# Designing a nanobody against the E2 component of 2-oxoglutarate dehydrogenase

The target is dihydrolipoamide succinyltransferase, the E2 component of 2-oxoglutarate dehydrogenase, from Alicyclobacillaceae; the sequence used may be a single domain of it. In the cell, this enzyme passes succinyl groups to coenzyme A.

Target sequence: MDVKLPQLGDTVQECLVTSWLKQIGDSVTEGDGLLEVTTDKVTIEVPAEHSGILKEQFVKVGDRVLTDQLIARIESLI

The binder is a nanobody of 121 residues, numbered sequentially along the chain rather than by an antibody scheme.

Starting design: QVQLQESGGGLVQPGGSLRLSCAASGRTSNINFMSWFRQAPGKEREFVAVALWRDGKTFYADSVQGRFTVSRDDAKNTVYLQMNSLKPEDTAVYYCAIGIFSDSGGFDDYWGQGTQVTVSA

The predicted pose of the binder on its target:
Amino acid sequence: MDVKLPQLGDTVQECLVTSWLKQIGDSVTEGDGLLEVTTDKVTIEVPAEHSGILKEQFVKVGDRVLTDQLIARIESLI
Amino acid sequence: QVQLQESGGGLVQPGGSLRLSCAASGRTSNINFMSWFRQAPGKEREFVAVALWRDGKTFYADSVQGRFTVSRDDAKNTVYLQMNSLKPEDTAVYYCAIGIFSDSGGFDDYWGQGTQVTVSA
């Protein structure tokens, strides 16, 4: 399952990755925080929309990411 | 419109310490964050640390967590990178970068020229 950065606000097009909350190989449950990002005003946790194993991180702390940009891949166990 | 000047690089023994500075000048009223990156010979540039300007929070790459500390001087628009317990693997050119939030919902980026840090016996 490809994970893309969701729309975080009407005017937000780009944000800064500040932390990964899960690492490659970690088990992820739907609703878990995957990634922390910041905009000009707030820091936001991006939740997992699917359960599984985090297989890839396509962005790193310090990267700029756009709305709908591919950020991760989660492999379902089922 | 924004200019960055890194300083403080040099040669240091393993286990030693250095403090890097990055001073921003020009149109600096809207700085959102200042970051450090590094690039070792033959490697891609990697993130080291970032300081968020508004709330002062700091974030670090795993490889430097616990050894490096970012601090800032708001009055001078300057960020410092205190590097402790240096290892040969920390040898790199260290770059300062800033992000300024634009009205279009993104960031404008500005980069310094880099300062060399060499950790060698």

Everything below is computed, structures and outcomes alike: these are predictions taken from a model's own rating of the interface, not measurements. The model cannot place the starting design on the target with any confidence, so there are no contacts to describe yet. Each trial changes the best design so far, called the parent, and is compared with it.

## Trial 1: Gly105Arg

Our calculations indicate that Gly105Arg, in CDR3, is neutral toward complex formation with the target. The parent therefore stays as it is, with Gly105. The change swaps a residue with no side chain for a long, positively charged one. Neither version is placed reliably, so the contacts cannot explain the result or show what arginine does here.

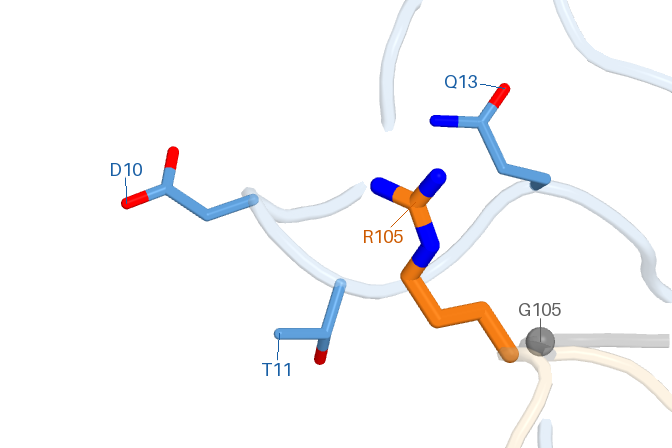
Close-up of Gly105Arg, with the old side chain in gray, the new one in orange, and the target's Asp10, Thr11 and Gln13 in blue. Dashes in these pictures mark polar contacts in a single prediction; some don't hold up in repeat predictions, and the text doesn't count them.

## Trial 2: Gly106Tyr

All told, the Gly106Tyr variant is predicted to bind the target more strongly, and it becomes the new parent. The change is in CDR3, next door to the previous one. Gly106 has no dependable contact; Tyr106 rests against the target's Gln13 and Glu14, in a loop and a strand, and against Leu66 on another strand. A likely reason is that a broad aromatic ring offers the target a surface that glycine lacks.

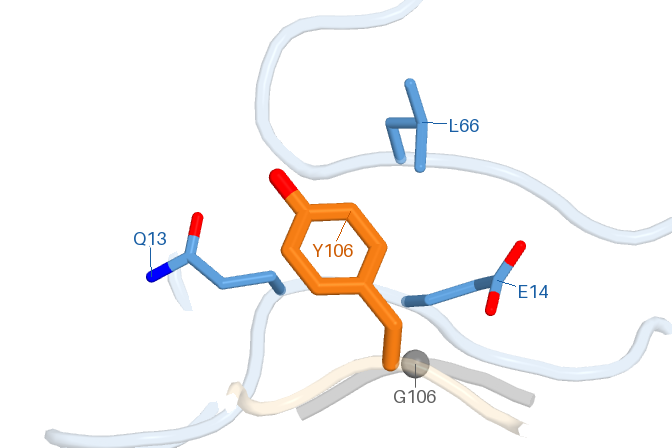
Close-up of Gly106Tyr beside the target's Gln13, Glu14 and Leu66.

## Trial 3: Asn32Tyr + Val50Leu + Phe59Tyr + Phe101Tyr

It is through Asn32Tyr + Val50Leu + Phe59Tyr + Phe101Tyr that the binder is modified, and its predicted affinity for the target falls. The parent is kept. In it, the side chain of Asn32 (CDR1) hydrogen-bonds to the backbone of the target's Asp40. In CDR2, Val50 touches Leu16 and Phe59 touches Thr18; in CDR3, Phe101 lies against Val12 and Asp40. The variant has no reliable pose, so the fate of these contacts is unknown. Larger side chains at several positions may be hard to fit together, but the trial cannot say which change does the harm.

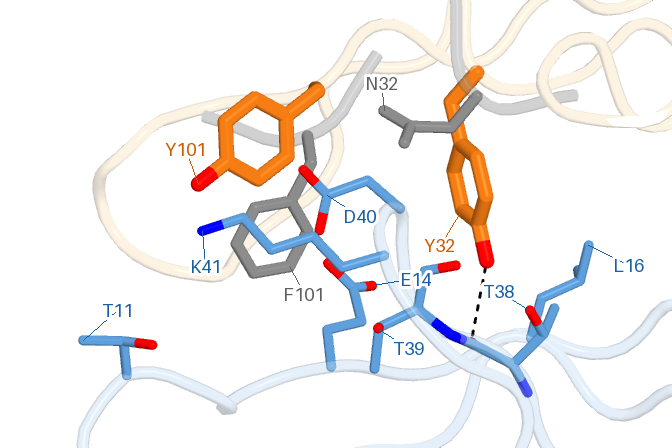
Close-up of Asn32Tyr and Phe101Tyr, with the target's Leu16, Thr38, Thr39 and Asp40 among the residues drawn.

## Trial 4: Phe101Tyr

Our calculations indicate that Phe101Tyr, taken alone, is neutral toward complex formation with the target, and the parent keeps Phe101. Phe101 in CDR3 sits against the target's Val12 and Asp40. Tyr101 gives up Val12, lies against Thr39 and Asp40, and forms a side-chain hydrogen bond to the backbone of Glu14. The likeliest reading is that the ring is what matters here, and that the added hydroxyl roughly repays the lost apolar contact.

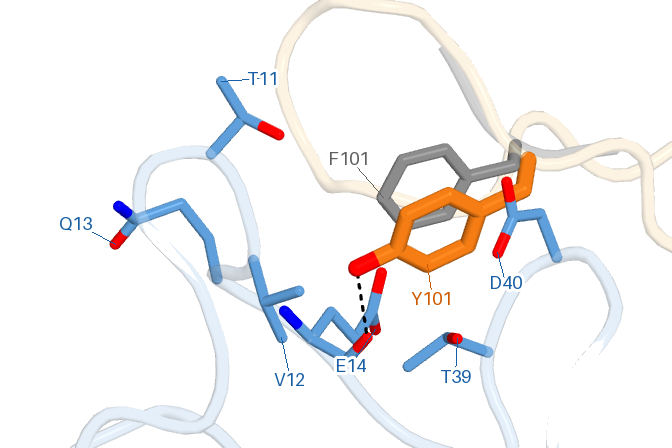
Close-up of Phe101Tyr near the target's Val12, Glu14, Thr39 and Asp40.

## Trial 5: Leu52Tyr

All told, the Leu52Tyr variant is predicted to bind the target far more weakly, so the parent stands. Leu52, in CDR2, nestles against two strand threonines of the target, Thr18 and Thr38. With tyrosine the model loses its confident placement altogether. Tyrosine is bulkier than leucine and carries a polar hydroxyl, and this spot may not have room for it.

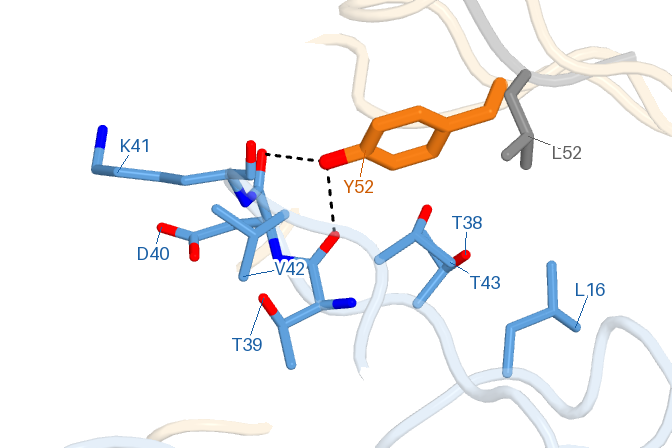
Close-up of Leu52Tyr, with the target's Leu16, Thr38, Asp40 and Thr43 among the residues drawn.

## Trial 6: Leu52Gly

It is through Leu52Gly that the binder is modified, and its predicted affinity for the target falls sharply. Leu52 remains in the parent. This is the opposite change at the same CDR2 position: the side chain that touches the target's Thr18 and Thr38 is removed rather than enlarged. Again no trustworthy pose results. Together with the tyrosine variant, this suggests that the site wants an apolar side chain of middling size.

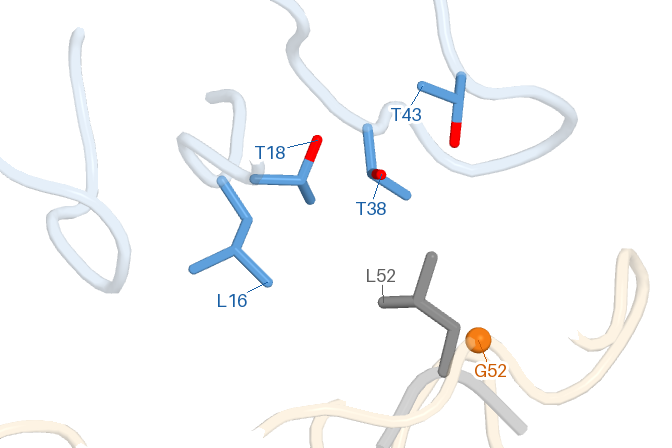
Close-up of Leu52Gly beside the target's Leu16, Thr18, Thr38 and Thr43.

## Trial 7: Arg54His

Our calculations indicate that Arg54His, in CDR2, favors complex formation with the target, and histidine is carried forward. Arg54 has no lasting contact. His54 lies over the target's Lys41 and hydrogen-bonds to Thr43, while the binder's Asn32 gains a hydrogen bond to Asp40. Arginine and Lys41 are both positively charged, so a plausible reason is that replacing arginine eases a repulsion.

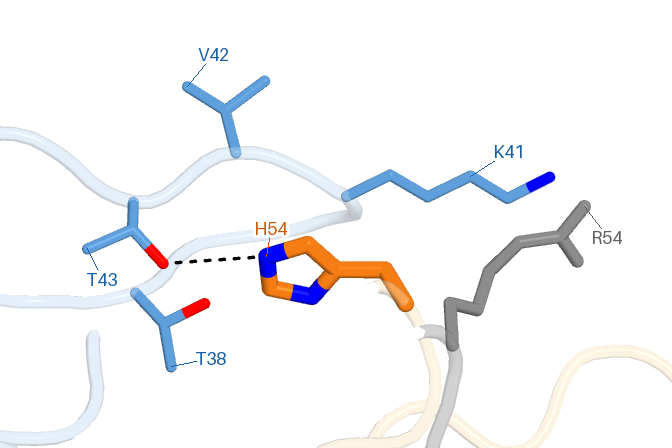
Close-up of Arg54His near the target's Thr38, Lys41, Val42 and Thr43.

## Trial 8: Gly105Arg

All told, the Gly105Arg variant is predicted to bind the target far more weakly, and the parent keeps Gly105. This repeats the change of trial 1, now on a parent with a confident pose. There, Gly105 pairs backbone to backbone with the target's Gln13 and Glu14. Arg105 keeps only the Gln13 pairing and leans on Thr11 and Gln13. Elsewhere, Leu52 loses Thr18, His54 loses its hydrogen bond to Thr43, and Phe101 loses Val12. The long side chain probably crowds a close backbone approach.

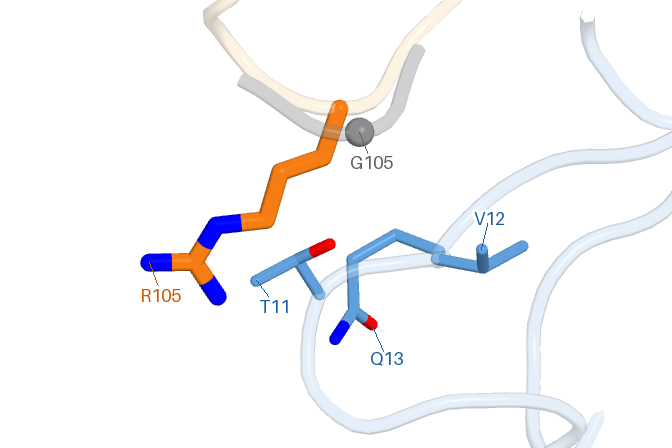
Close-up of Gly105Arg beside the target's Thr11, Val12 and Gln13.

## Trial 9: Phe101Arg

It is through Phe101Arg that the binder is modified, and its predicted affinity for the target falls. Phe101 stays in the parent. Arg101 still touches the target's Asp40 but no longer reaches Val12. The binder's Asn32 now packs against Asp40 instead of hydrogen-bonding to it, and His54 loses its bond to Thr43. An attractive charge near Asp40 does not make up the difference. Since tyrosine is tolerated here, the missing aromatic ring is the likelier cause.

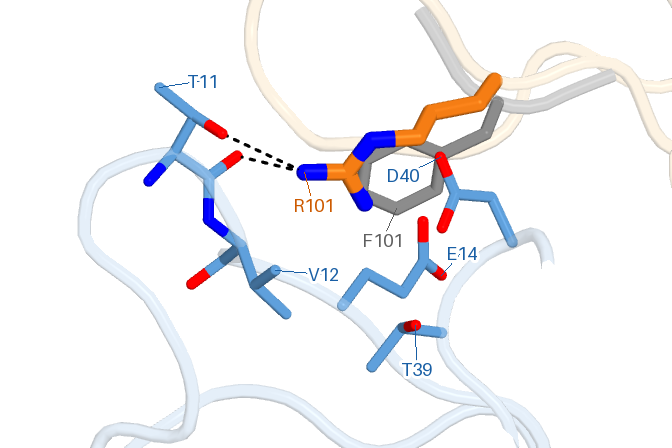
Close-up of Phe101Arg near the target's Val12, Glu14, Thr39 and Asp40.

## Trial 10: Trp53Gln + His54Asn + Gly99Ser + Ser102Gly

Our calculations indicate that Trp53Gln + His54Asn + Gly99Ser + Ser102Gly favors complex formation with the target, and all four changes enter the parent. In CDR2, Gln53 makes only slight contact with the target's Asp40. Asn54 exchanges Lys41 and Thr43 for Asp40, bonding to it through its own backbone and, by its side chain, to Asp40's backbone. In CDR3, Ser99 gains a hydrogen bond to Arg64, while position 102 touches nothing before or after. Val50 picks up Leu16, but Leu52 loses Thr18 and Phe107 loses Cys15. The new polar contacts may account for the gain, though it cannot be divided among the four.

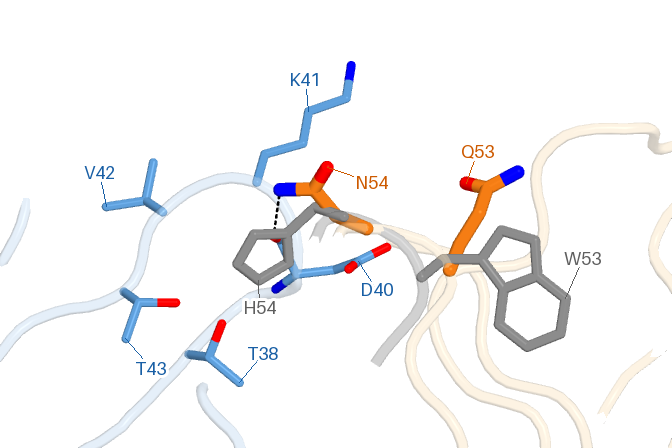
Close-up of His54Asn and Trp53Gln, with the target's Asp40, Lys41 and Thr43 among the residues drawn.

## Trial 11: Phe101Val + Phe107Trp

All told, the Phe101Val + Phe107Trp variant is predicted to bind the target more weakly, and the parent keeps both phenylalanines. Both positions are in CDR3. Val101 moves from the target's Val12 and Thr39 to Asp40. Trp107 keeps its backbone hydrogen bond to Glu14 and gains Cys15 and Leu16, but leaves Thr39. The binder's Phe33 loses Leu16 and Arg64. Valine is smaller and has no ring, which may hurt; the trial cannot separate that from the effect of tryptophan.

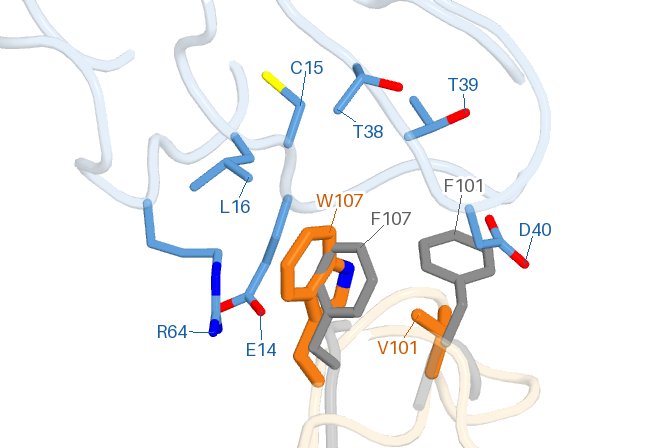
Close-up of Phe107Trp and Phe101Val, with the target's Glu14, Leu16, Thr39 and Arg64 among the residues drawn.

## Trial 12: Phe33Gln + Gly105Ser

It is through Phe33Gln + Gly105Ser that the binder is modified, and its predicted affinity for the target falls sharply. The parent is unchanged. Its Phe33, in CDR1, covers the target's Leu16, Thr38, Thr39, Asp40 and Arg64, and Gly105 holds its backbone pairing with Gln13 and Glu14. The variant has no dependable pose. Polar glutamine is probably a poor stand-in for so broad an aromatic contact, but serine at 105 may share the blame.

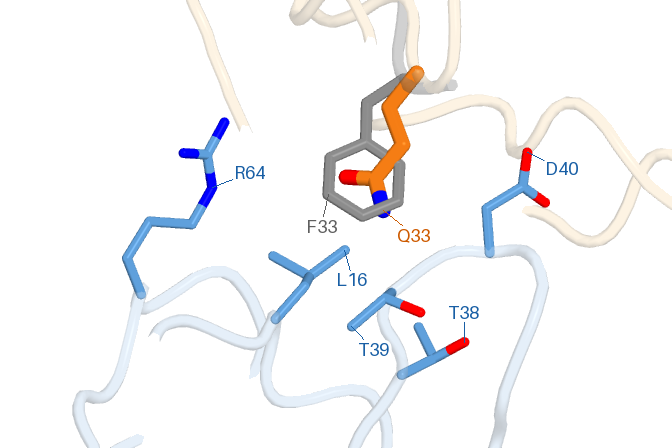
Close-up of Phe33Gln, laid onto the earlier design's pose, with the target's Leu16, Thr38, Thr39, Asp40 and Arg64.

## Trial 13: Asn54Tyr + Gly105Thr

Our calculations indicate that Asn54Tyr + Gly105Thr disfavors complex formation with the target, so Asn54 and Gly105 remain. Tyr54 leaves the target's Asp40 for Lys41, Val42 and Thr43, hydrogen-bonding to Thr43. Thr105 retains the backbone pairing with Gln13 but not with Glu14, and Phe101 loses Val12. Added bulk at 105 may again disturb the backbone pairing, though the two changes cannot be told apart.

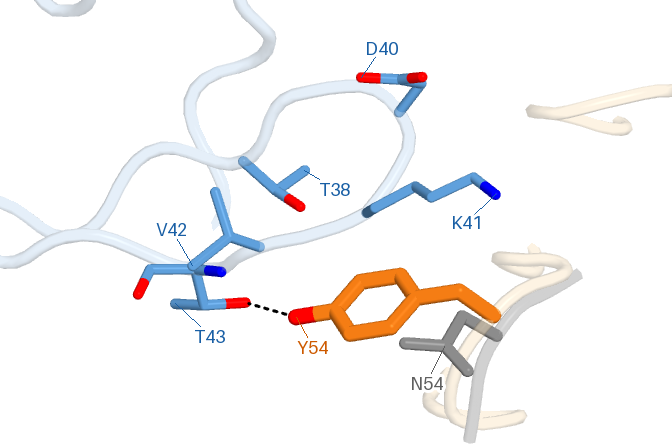
Close-up of Asn54Tyr near the target's Asp40, Lys41, Val42 and Thr43.

## Trial 14: Phe59His

All told, the Phe59His variant is predicted to bind the target no differently, and the parent keeps Phe59. This CDR2 residue packs against the target's Thr18. His59 does the same and adds a side-chain hydrogen bond to Thr18's backbone. The extra bond probably only offsets the loss of a more apolar ring.

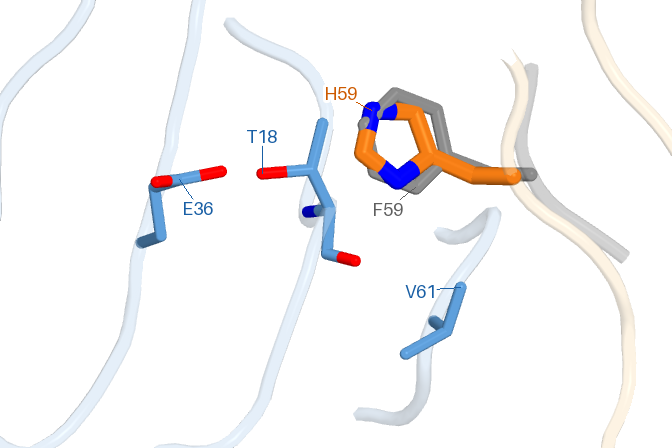
Close-up of Phe59His beside the target's Thr18, Glu36 and Val61.

## Trial 15: Leu52Lys

It is through Leu52Lys that the binder is modified, and its predicted affinity for the target falls. Leu52 stays. In this parent it makes only light contact with the target's Leu16, Thr38 and Asp40. Lys52 packs on Thr38 and hydrogen-bonds to it, yet Phe33 loses Arg64. A charged side chain is probably a poor match for a spot that suits leucine.

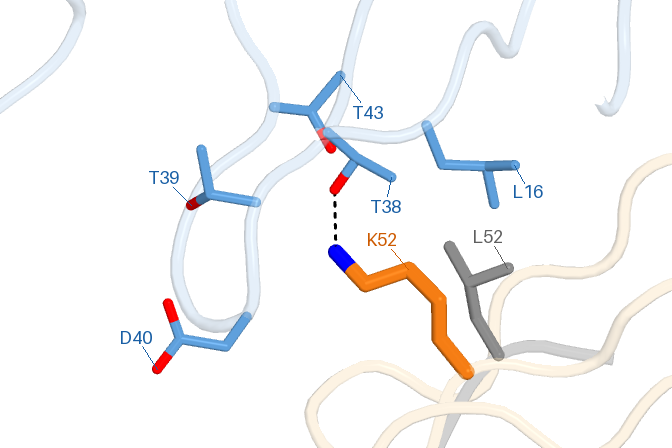
Close-up of Leu52Lys, with the target's Leu16, Thr38, Asp40 and Thr43 among the residues drawn.

## Trial 16: Gln53Trp + Asn54Arg + Gly102Ser + Tyr106Phe

Our calculations indicate that Gln53Trp + Asn54Arg + Gly102Ser + Tyr106Phe disfavors complex formation with the target, and none of the four is adopted. Phe106 keeps Tyr106's contacts with the target's Gln13, Glu14 and Leu66, and position 102 remains idle. Trp53 and Arg54, however, have no steady contact, so the links to Asp40 vanish. That loss is the likeliest reason, although the changes were not tested singly.

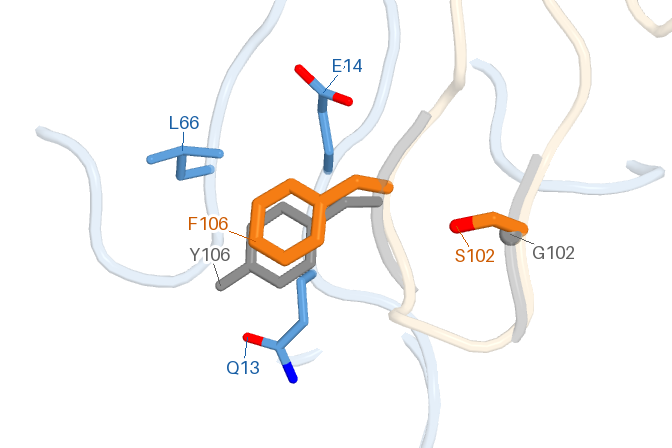
Close-up of Tyr106Phe and Gly102Ser, with the target's Gln13, Glu14 and Leu66.

## Trial 17: Asn54His + Phe59Tyr

All told, the Asn54His + Phe59Tyr variant is predicted to bind the target more strongly, and both changes join the parent. His54 keeps the backbone hydrogen bond to the target's Asp40, gives up the side-chain one, and packs on Lys41 as well as Asp40. Gln53 adds its own backbone bond to Asp40. Tyr59 still rests on Thr18. One new drawback is that the binder's Asp109 comes close to Glu14, which has the same charge. The wider contact around Asp40 may explain the gain, but the pair was not split.

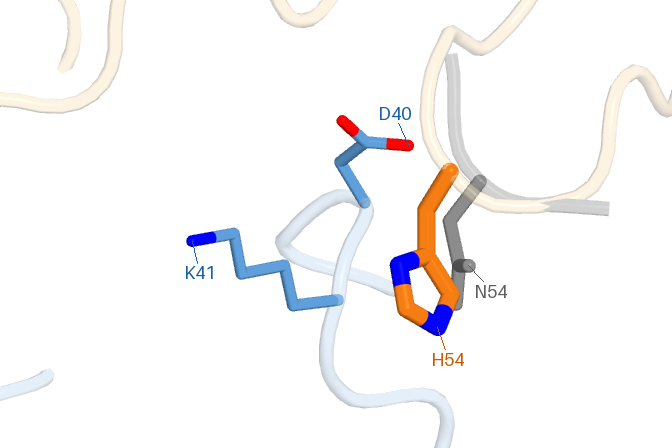
Close-up of Asn54His beside the target's Asp40 and Lys41.

## Trial 18: Asp109Trp

It is through Asp109Trp that the binder is modified, and its predicted affinity for the target falls. The parent keeps Asp109, a CDR3 residue that forms a salt bridge with the target's Arg64 despite its uneasy closeness to Glu14. Trp109 hydrogen-bonds to Glu14 and packs on Leu16 and Arg64. Leu52 and His54 gain contacts, but Asn32 loses its bond to Asp40, and Phe33 loses Thr39 and Asp40. The salt bridge is probably worth more than relief from the like charge.

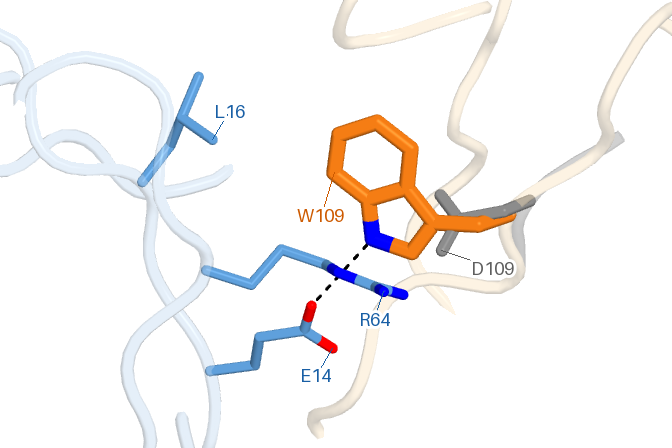
Close-up of Asp109Trp near the target's Glu14, Leu16 and Arg64.

## The best design

The best design is the one from trial 17. It carries Trp53Gln, Arg54His, Phe59Tyr, Gly99Ser, Ser102Gly and Gly106Tyr, is predicted to bind far better than the starting design, and has a confident modelled interface.

Final design: QVQLQESGGGLVQPGGSLRLSCAASGRTSNINFMSWFRQAPGKEREFVAVALQHDGKTYYADSVQGRFTVSRDDAKNTVYLQMNSLKPEDTAVYYCAISIFGDSGYFDDYWGQGTQVTVSA

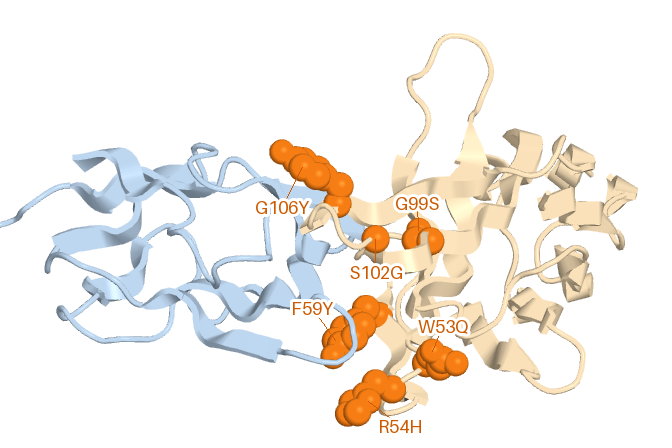
The whole final complex, with the target in pale blue, the binder in pale orange, and the side chains that differ from the start as orange spheres.

## What this target wants from a binder

The predictions favor a CDR3 that lies close along the target's Gln13 and Glu14. Position 105 should stay glycine: arginine alone is costly, and serine and threonine appear only in losing combinations. Position 106 wants a large aromatic residue, with tyrosine the proven choice within these predictions. Position 101 accepts phenylalanine or tyrosine but not arginine, and valine is doubtful. An acid at 109 suits the target's Arg64, which Ser99 may also help to hold.

In CDR2, leucine is the best residue tried at 52; tyrosine, glycine and lysine all do worse. At 54, histidine beats arginine in a direct comparison. Asparagine also appears in a winning combination, while tyrosine is suspect. Position 59 is forgiving, since phenylalanine and histidine rank alike and tyrosine arrives in a successful pair.

In CDR1, Phe33 covers much of the site and Asn32 bonds to the target's Asp40. Both look worth keeping, though neither was tested alone. The main things to avoid are bulk at 105, positive charge at 54 near the target's Lys41, and the loss of the aromatic ring at 101.